Substitutions in a nanobody directed at a Panicoideae MATH domain-containing protein

The target is a MATH domain-containing protein from Panicoideae, possibly a single domain of it: MSSGPAPTSLLPFGRLAPGVLSGSATRARQATGTHLHRIDGYSLVDGAVATGTAVRSSRFLVGGHQWELLYYPNGVNYLHRGFVSVDLALAGCGEPTATATASYRVTILDYAGNPVHSRIVGPRAFDRRASTWTGVEELVATEELAKTAPFLIKDDRLNVRCDVAVLVVETKTRNKWFMQLDRAINGFR

The starting nanobody, numbered sequentially along its chain, is: QVQLQESGGGLVQAGGSLRLSCAVSGSGFSILEVGWYRQAPGKQREFVASIDDGGNTDYRDSVKGRFTISRDNAKNTVYLQMNSLKPEDTAVYYCNAEVSVNGNTNLVRDYWGQGTQVTVSS

A model of the two together, with the target as the first chain:
Amino acid sequence: MSSGPAPTSLLPFGRLAPGVLSGSATRARQATGTHLHRIDGYSLVDGAVATGTAVRSSRFLVGGHQWELLYYPNGVNYLHRGFVSVDLALAGCGEPTATATASYRVTILDYAGNPVHSRIVGPRAFDRRASTWTGVEELVATEELAKTAPFLIKDDRLNVRCDVAVLVVETKTRNKWFMQLDRAINGFR
Amino acid sequence: QVQLQESGGGLVQAGGSLRLSCAVSGSGFSILEVGWYRQAPGKQREFVASIDDGGNTDYRDSVKGRFTISRDNAKNTVYLQMNSLKPEDTAVYYCNAEVSVNGNTNLVRDYWGQGTQVTVSS
């Protein structure tokens, strides 16, 4: 019989024949991580590491991507000499995913763990293959850091913290996704 | 000091081949990764291929299967073998080397070469 609803409404939801129905689920979330990068021998690094040279962290995993933090004690290039620069970079030559959408916060901590110099970047696209800069060119003036070093640094150790939030989007067919998700959830803790 | 010298560019007809070389010279460094980039007139510089110190490689999709990157650690030289060249491959090709400084794998810096012209005629 006629069931013509108003033009602004959909037909009533009804049962579907077996094998006709298909479904998918898209999940969007932020995967977060924090990395602490300690530089032992800060005064030596500050005095000896040239403009354009970075002290790199170990690689760390956030959102299915390998990352590394790059600390430039005397600036990323000559335009930013006289400043500390910091970059967060995607790592892993040959990794299948060379791009990510993320935001991060880089922070110099004092020896008690309090934030002193901090900057937030993003959200933005990261591309391991791109030659464009994604970092903080002028986090703090090198003179200011050196002047305040007696109050920030104990045992000649500088602490740099990086907090990363990566956008993760997945679309799965419902059947396989439930089995994989159930195993992943029950496998933690 | 670290210096990069590209060579091997030139004029070639479509379907032809060229081999680019990036020789890395200097003292007090070790090569961590070398990448090839290209820039056509009026366009942004774009990634082509890279190889790291473990031999892992990466390629731009449009060159995959046509270009092969390789390295000769004894000569500190990285090669880009470019086969089946197309007019759209016409560009200045630059190498970029990420190096560790003074035997310190956690002190890193990158250098750029001055480029070599590749012209592919139809």

All structures and effects on binding described here are computed predictions, and none has been measured in the laboratory.

Applied to this binder, N106L+V108L+R109Q is predicted to be highly detrimental to binding. All three positions lie in CDR3, where N106 and V108 form backbone hydrogen bonds with the target's strand residues R56 and A54, and R109 hydrogen-bonds to the target's T51 backbone and T53. The candidate has no reliable pose. Losing the long arginine may matter, but the three effects cannot be separated.

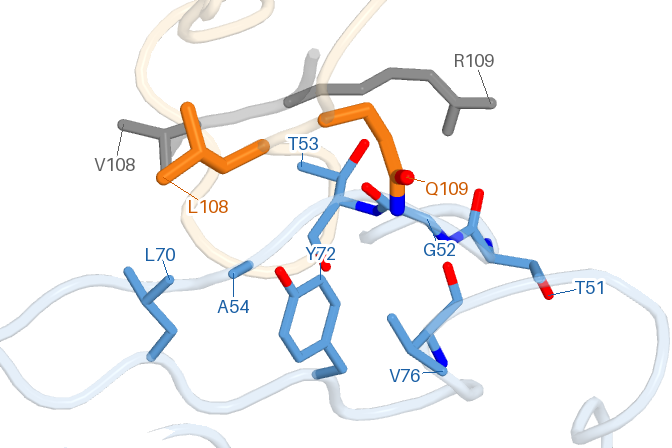
V108L and R109Q overlaid on the earlier pose near target T51 to A54, with old side chains gray, new ones orange and target residues blue. Throughout, dashed lines are the polar contacts of just the one model drawn; the discussion ignores those that don't recur across predictions.

The D58N+N106R+R109K variant is expected to bind far more weakly than the starting design. D58, in CDR2, forms salt bridges with the target's R128 and R129, and asparagine lacks the charge these require. Two CDR3 contact residues change as well, so the failure to dock convincingly has no single identifiable cause.

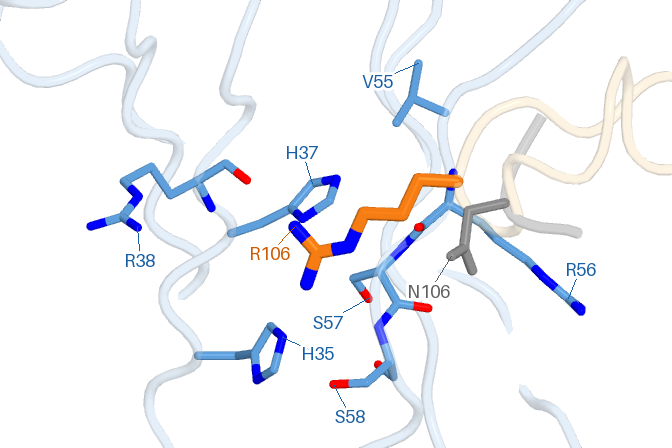
N106R overlaid on the earlier pose near target V55, R56 and S57.

N106D alone looks, in the prediction, like a much worse binder. The original contact with the target's R56 runs from backbone to backbone, and aspartate could in principle keep it, yet no dependable complex emerges. The new charge may disturb the loop's conformation, although the contacts do not show this.

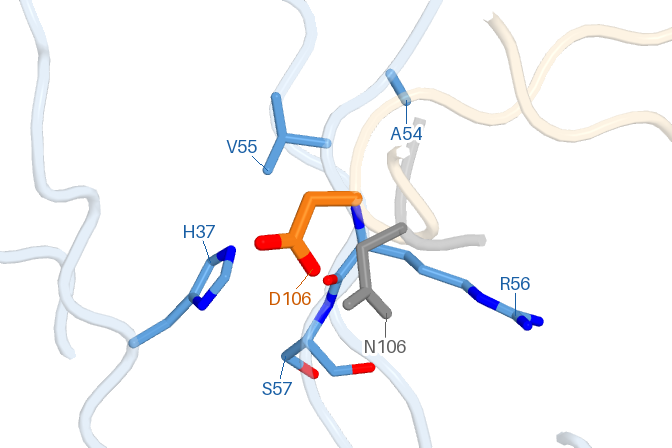
N106D overlaid on the earlier pose near target V55 and R56.

N56S+T105P+R109E is predicted to impair binding severely. The binder's N56, in CDR2, rests against the target's C93, while T105, in CDR3, makes a backbone hydrogen bond to the target's R56. Glutamate at 109 reverses the charge and cannot donate a side-chain hydrogen bond to T51. That could explain the uncertain pose, but the other substitutions may contribute.

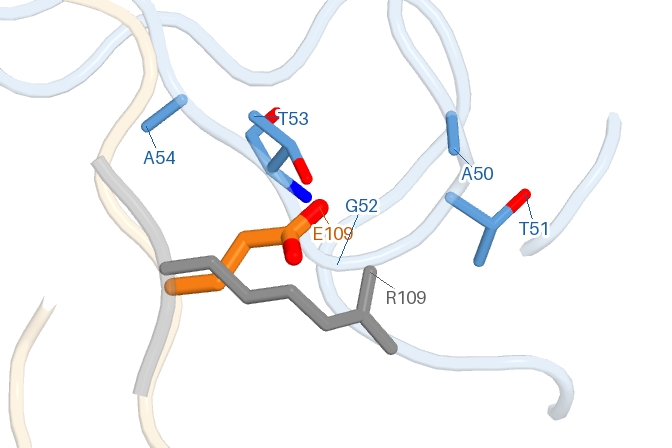
R109E overlaid on the earlier pose near target T51, G52 and T53.

The L107F variant is expected to show much weaker binding than the starting design. L107 packs against the target's V55, between the two CDR3 residues that pair with the strand. Phenylalanine is also hydrophobic, yet its placement is unreliable, suggesting that shape matters here and that a rigid ring fits less well.

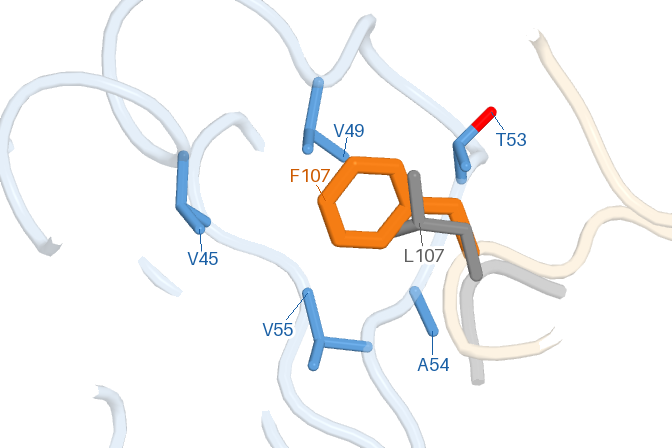
L107F beside target V49 and V55.

N56I looks like a far poorer binder in the model. It puts a branched hydrophobic side chain where the binder's asparagine lies against the target's C93. Such a group might suit a cysteine, but the candidate finds no convincing pose, and the original contact does not explain why.

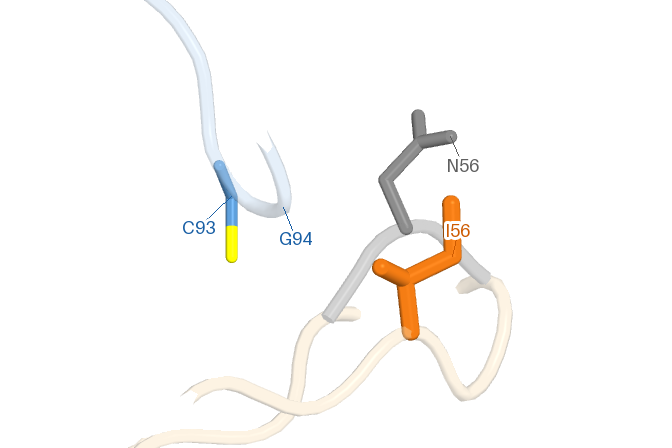
N56I beside target C93 and G94.

Applied together, D52Y+L107F+R109K are predicted to be strongly detrimental. D52 is another CDR2 residue lying against the target's C93, and tyrosine is much bulkier, while lysine offers fewer hydrogen-bond donors than R109. The binding mode becomes uncertain, but L107F does that alone, so little can be inferred about the other two.

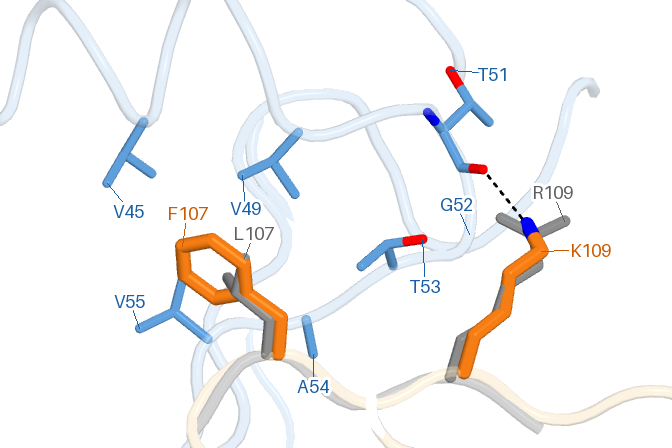
L107F and R109K beside target T51 to V55.

The S50W+D52N+T57W variant is predicted to bind more weakly than the starting design. In CDR2, S50 only grazes the target's C93, and T57 grazes C93 and G94. Two tryptophans may crowd this target loop, and D52N removes a charge beside it. No trustworthy pose is available to distinguish these possibilities.

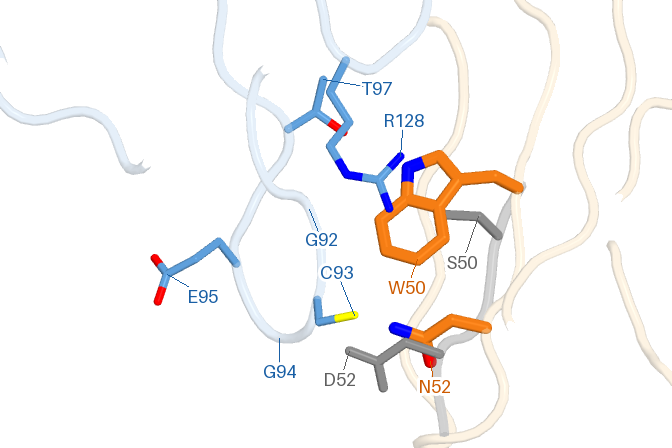
S50W and D52N near target C93, G94 and R128.

S50G+D52E+L107E looks like a much worse binder by prediction, and its position on the target is unresolved. The first two substitutions alter side-chain length near the target's C93. The third places a carboxylate where leucine covers the target's V55, plausibly a poor match for a nonpolar surface, though it is not tested alone.

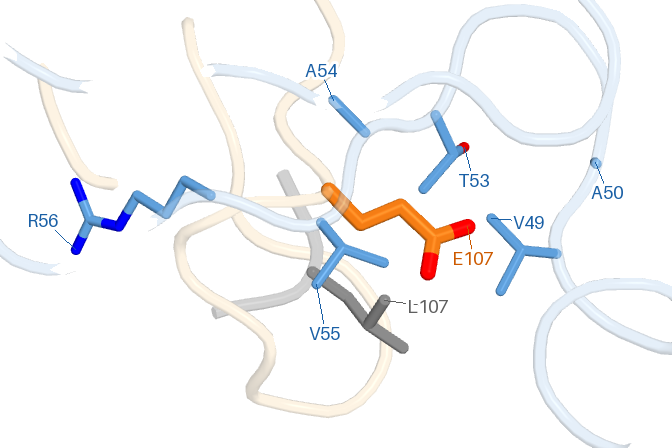
L107E overlaid on the earlier pose near target V49 and V55.

L107Y is predicted to be very damaging to binding. Like phenylalanine, tyrosine replaces the leucine on the target's V55 with an aromatic ring and leaves no credible complex. The two results together suggest a preference for a smaller aliphatic side chain.

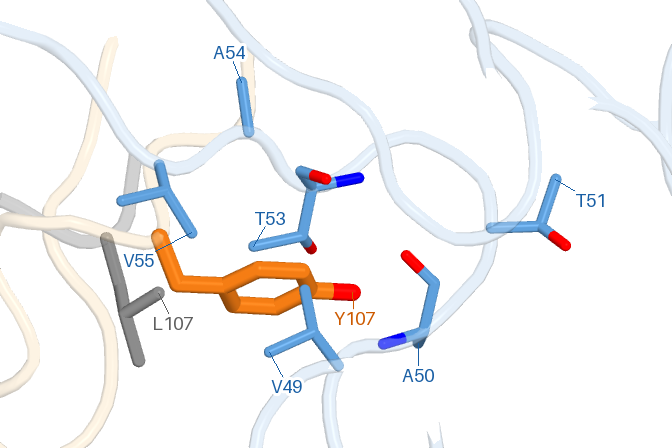
L107Y overlaid on the earlier pose near target V49 and V55.

The S50H variant is expected to bind more strongly than the starting design. Serine only brushes the target's C93, whereas histidine also reaches lightly to R128 and R129. Elsewhere, the binder's E33, in CDR1, loses its packing on C93, and R109 loses its hydrogen bond to T53, so the contacts do not clearly explain the gain. S50H is carried forward.

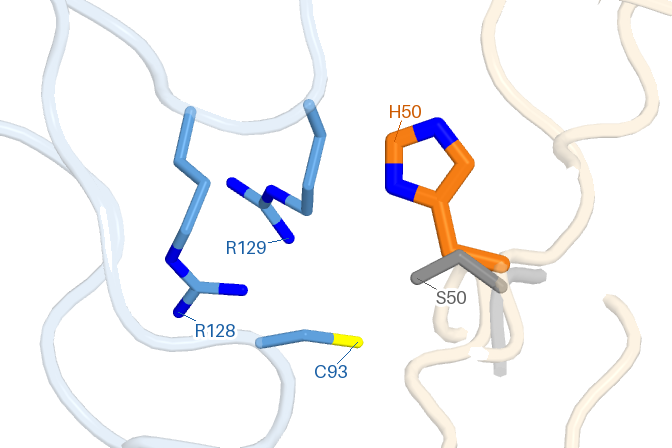
S50H beside target C93, R128 and R129.

R109I, made on this new background, looks in the model like a far worse binder than the best design so far. Arginine here hydrogen-bonds to the target's T51 backbone and lies along G52 and T53. Isoleucine is shorter and has no side-chain donor, which probably accounts for the loss of a well-defined pose.

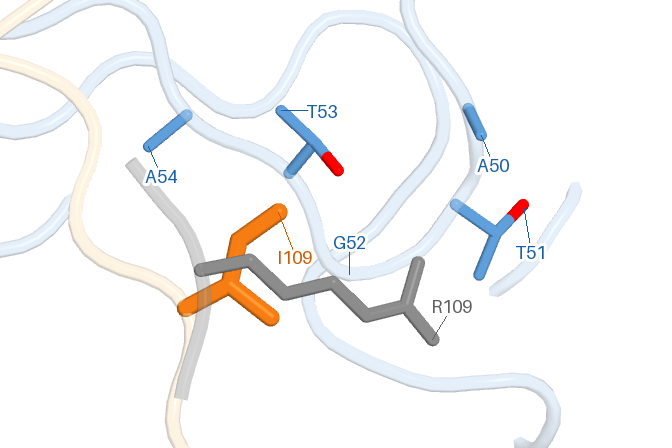
R109I overlaid on the earlier pose near target T51, G52 and T53.

Applied to the same design, R109Y is predicted to be highly detrimental. Tyrosine can donate a hydrogen bond, but it too fails to dock reliably. The target's T51 loop therefore seems to favor the flexible reach and charged guanidinium group of arginine.

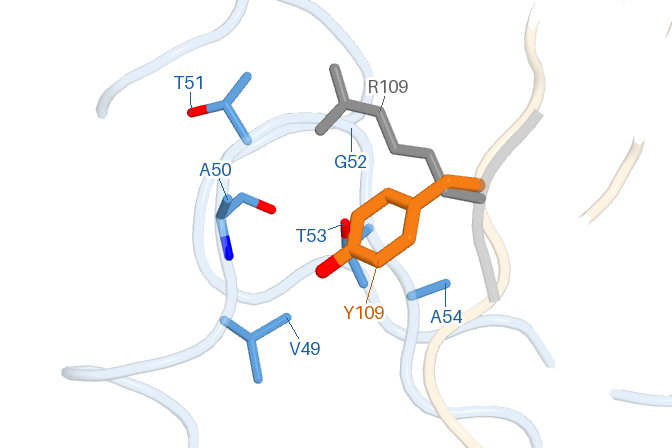
R109Y overlaid on the earlier pose near target T51, G52 and T53.

The D58Q variant is expected to show much weaker binding than the best design so far. On this background, D58 forms a salt bridge with the target's R128. Glutamine is polar but neutral and longer, and the complex becomes uncertain, which suggests that the charge pair is an important anchor.

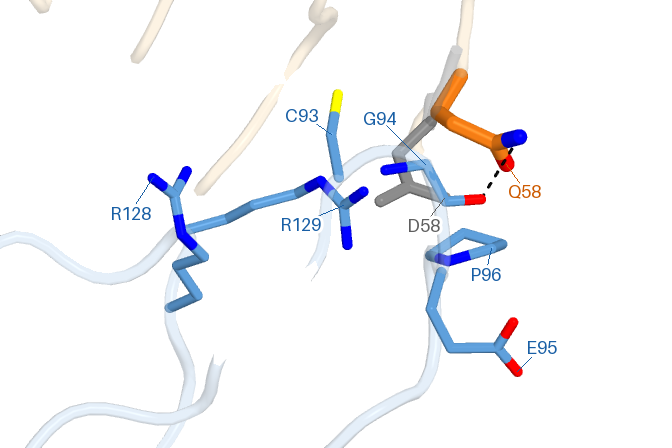
D58Q beside target R128 and R129.

N56R+T105P+D110R looks like a better binder in the prediction. The binder's new R56 touches the target's C93 more lightly than asparagine did. P105 keeps the backbone hydrogen bond to the target's R56, presumably through its carbonyl, and position 110 in CDR3 has no persistent target contact before or after. Proline may stiffen the loop, but the contacts do not explain the gain and no substitution can be credited alone. All three are carried forward alongside S50H.

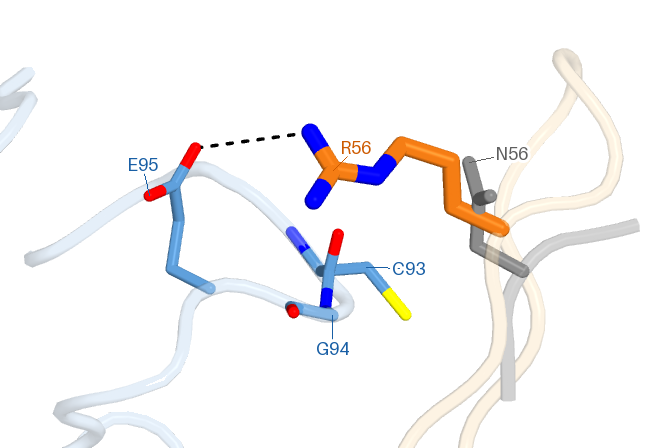
N56R beside target C93 and G94.

L107Y, applied to this updated binder, is predicted to be detrimental. Tyrosine now has a defined pose, packing on the target's V49 as well as V55, the residue that leucine contacts. The extra contact brings no net benefit, consistent with a ring fitting this site less well than leucine.

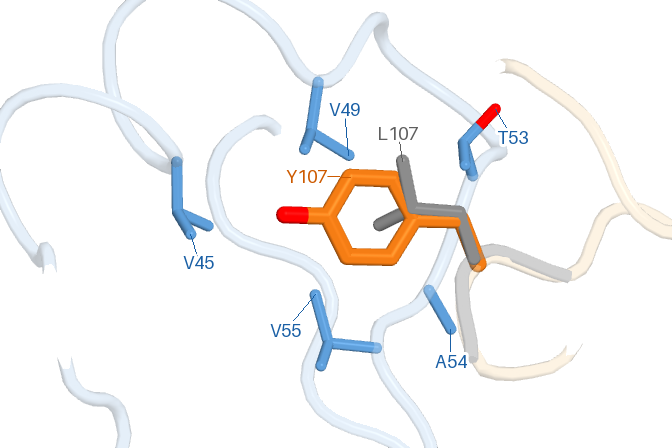
L107Y beside target V49 and V55.

The E98H variant is expected to bind far more weakly than the best design so far. E98, in CDR3, sits close to the target's E68, an apparently repulsive pairing. Histidine removes it and makes no lasting contact of its own, while the binder's R109 gains a hydrogen bond and packing with the target's T53. These changes do not explain the decline, and E98 may instead help to organize the binder's own loop.

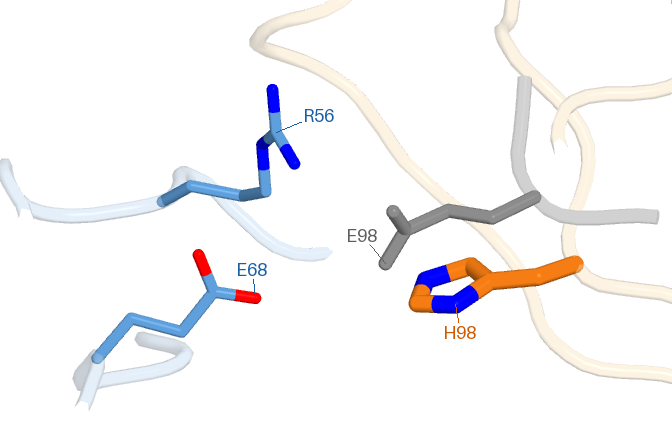
E98H beside target R56 and E68.

H50S looks, by prediction, like a better binder than the best design so far, and it is kept. Restoring serine gives up the light contacts with the target's R128 and R129, leaving only a glancing one with C93. Since histidine is favored before N56R+T105P+D110R and serine afterwards, the preference appears to depend on the surrounding sequence.

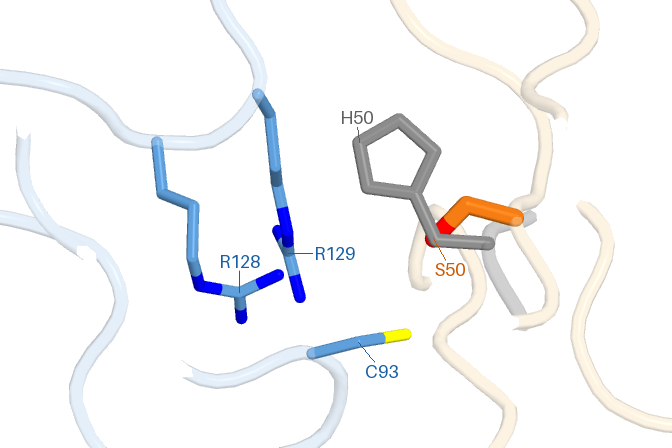
H50S beside target C93, R128 and R129.

The best design overall thus differs from the start by N56R+T105P+D110R, is predicted to bind far better, and has a confidently modelled interface. Its sequence is: QVQLQESGGGLVQAGGSLRLSCAVSGSGFSILEVGWYRQAPGKQREFVASIDDGGRTDYRDSVKGRFTISRDNAKNTVYLQMNSLKPEDTAVYYCNAEVSVNGNPNLVRRYWGQGTQVTVSS

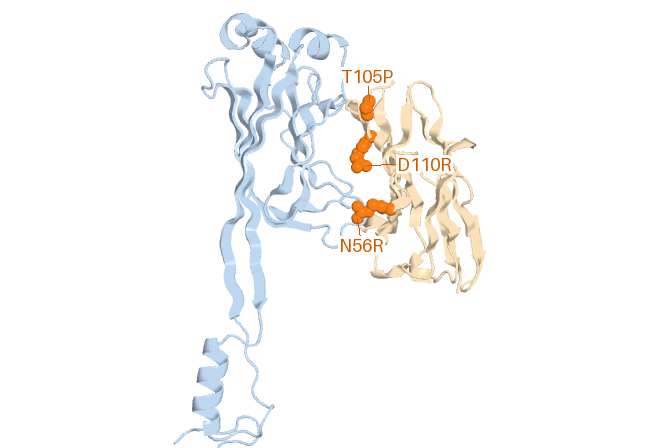
The final complex, with the target pale blue, the binder pale orange and the side chains that differ from the start shown as orange spheres.

The predictions favor a binder whose CDR3 runs along the target's A54 to R56 strand, making backbone hydrogen bonds from positions 105, 106 and 108. Within that stretch they favor asparagine at 106, leucine at 107 against the target's V55, and arginine at 109 reaching the T51 backbone. Valine at 108 packs on the strand, although it is never varied alone.

At the target's R128 and R129, the predictions favor a negative charge, supplied by the binder's D58. Framework residues complete this patch, with Y37 and F47 on R129 and Y37, R45 and W112 on S131, while D52 rests on C93. The framework contacts are untested by substitution. Arginine at binder positions 56 and 110 and proline at 105 are supported only as a set, with serine preferred at 50 in their presence.

The substitutions to avoid, on these predictions, are aromatic rings at 107, aspartate at 106, isoleucine at 56, and replacements of R109 or D58. E98 is also best retained, despite the like charge nearby on the target.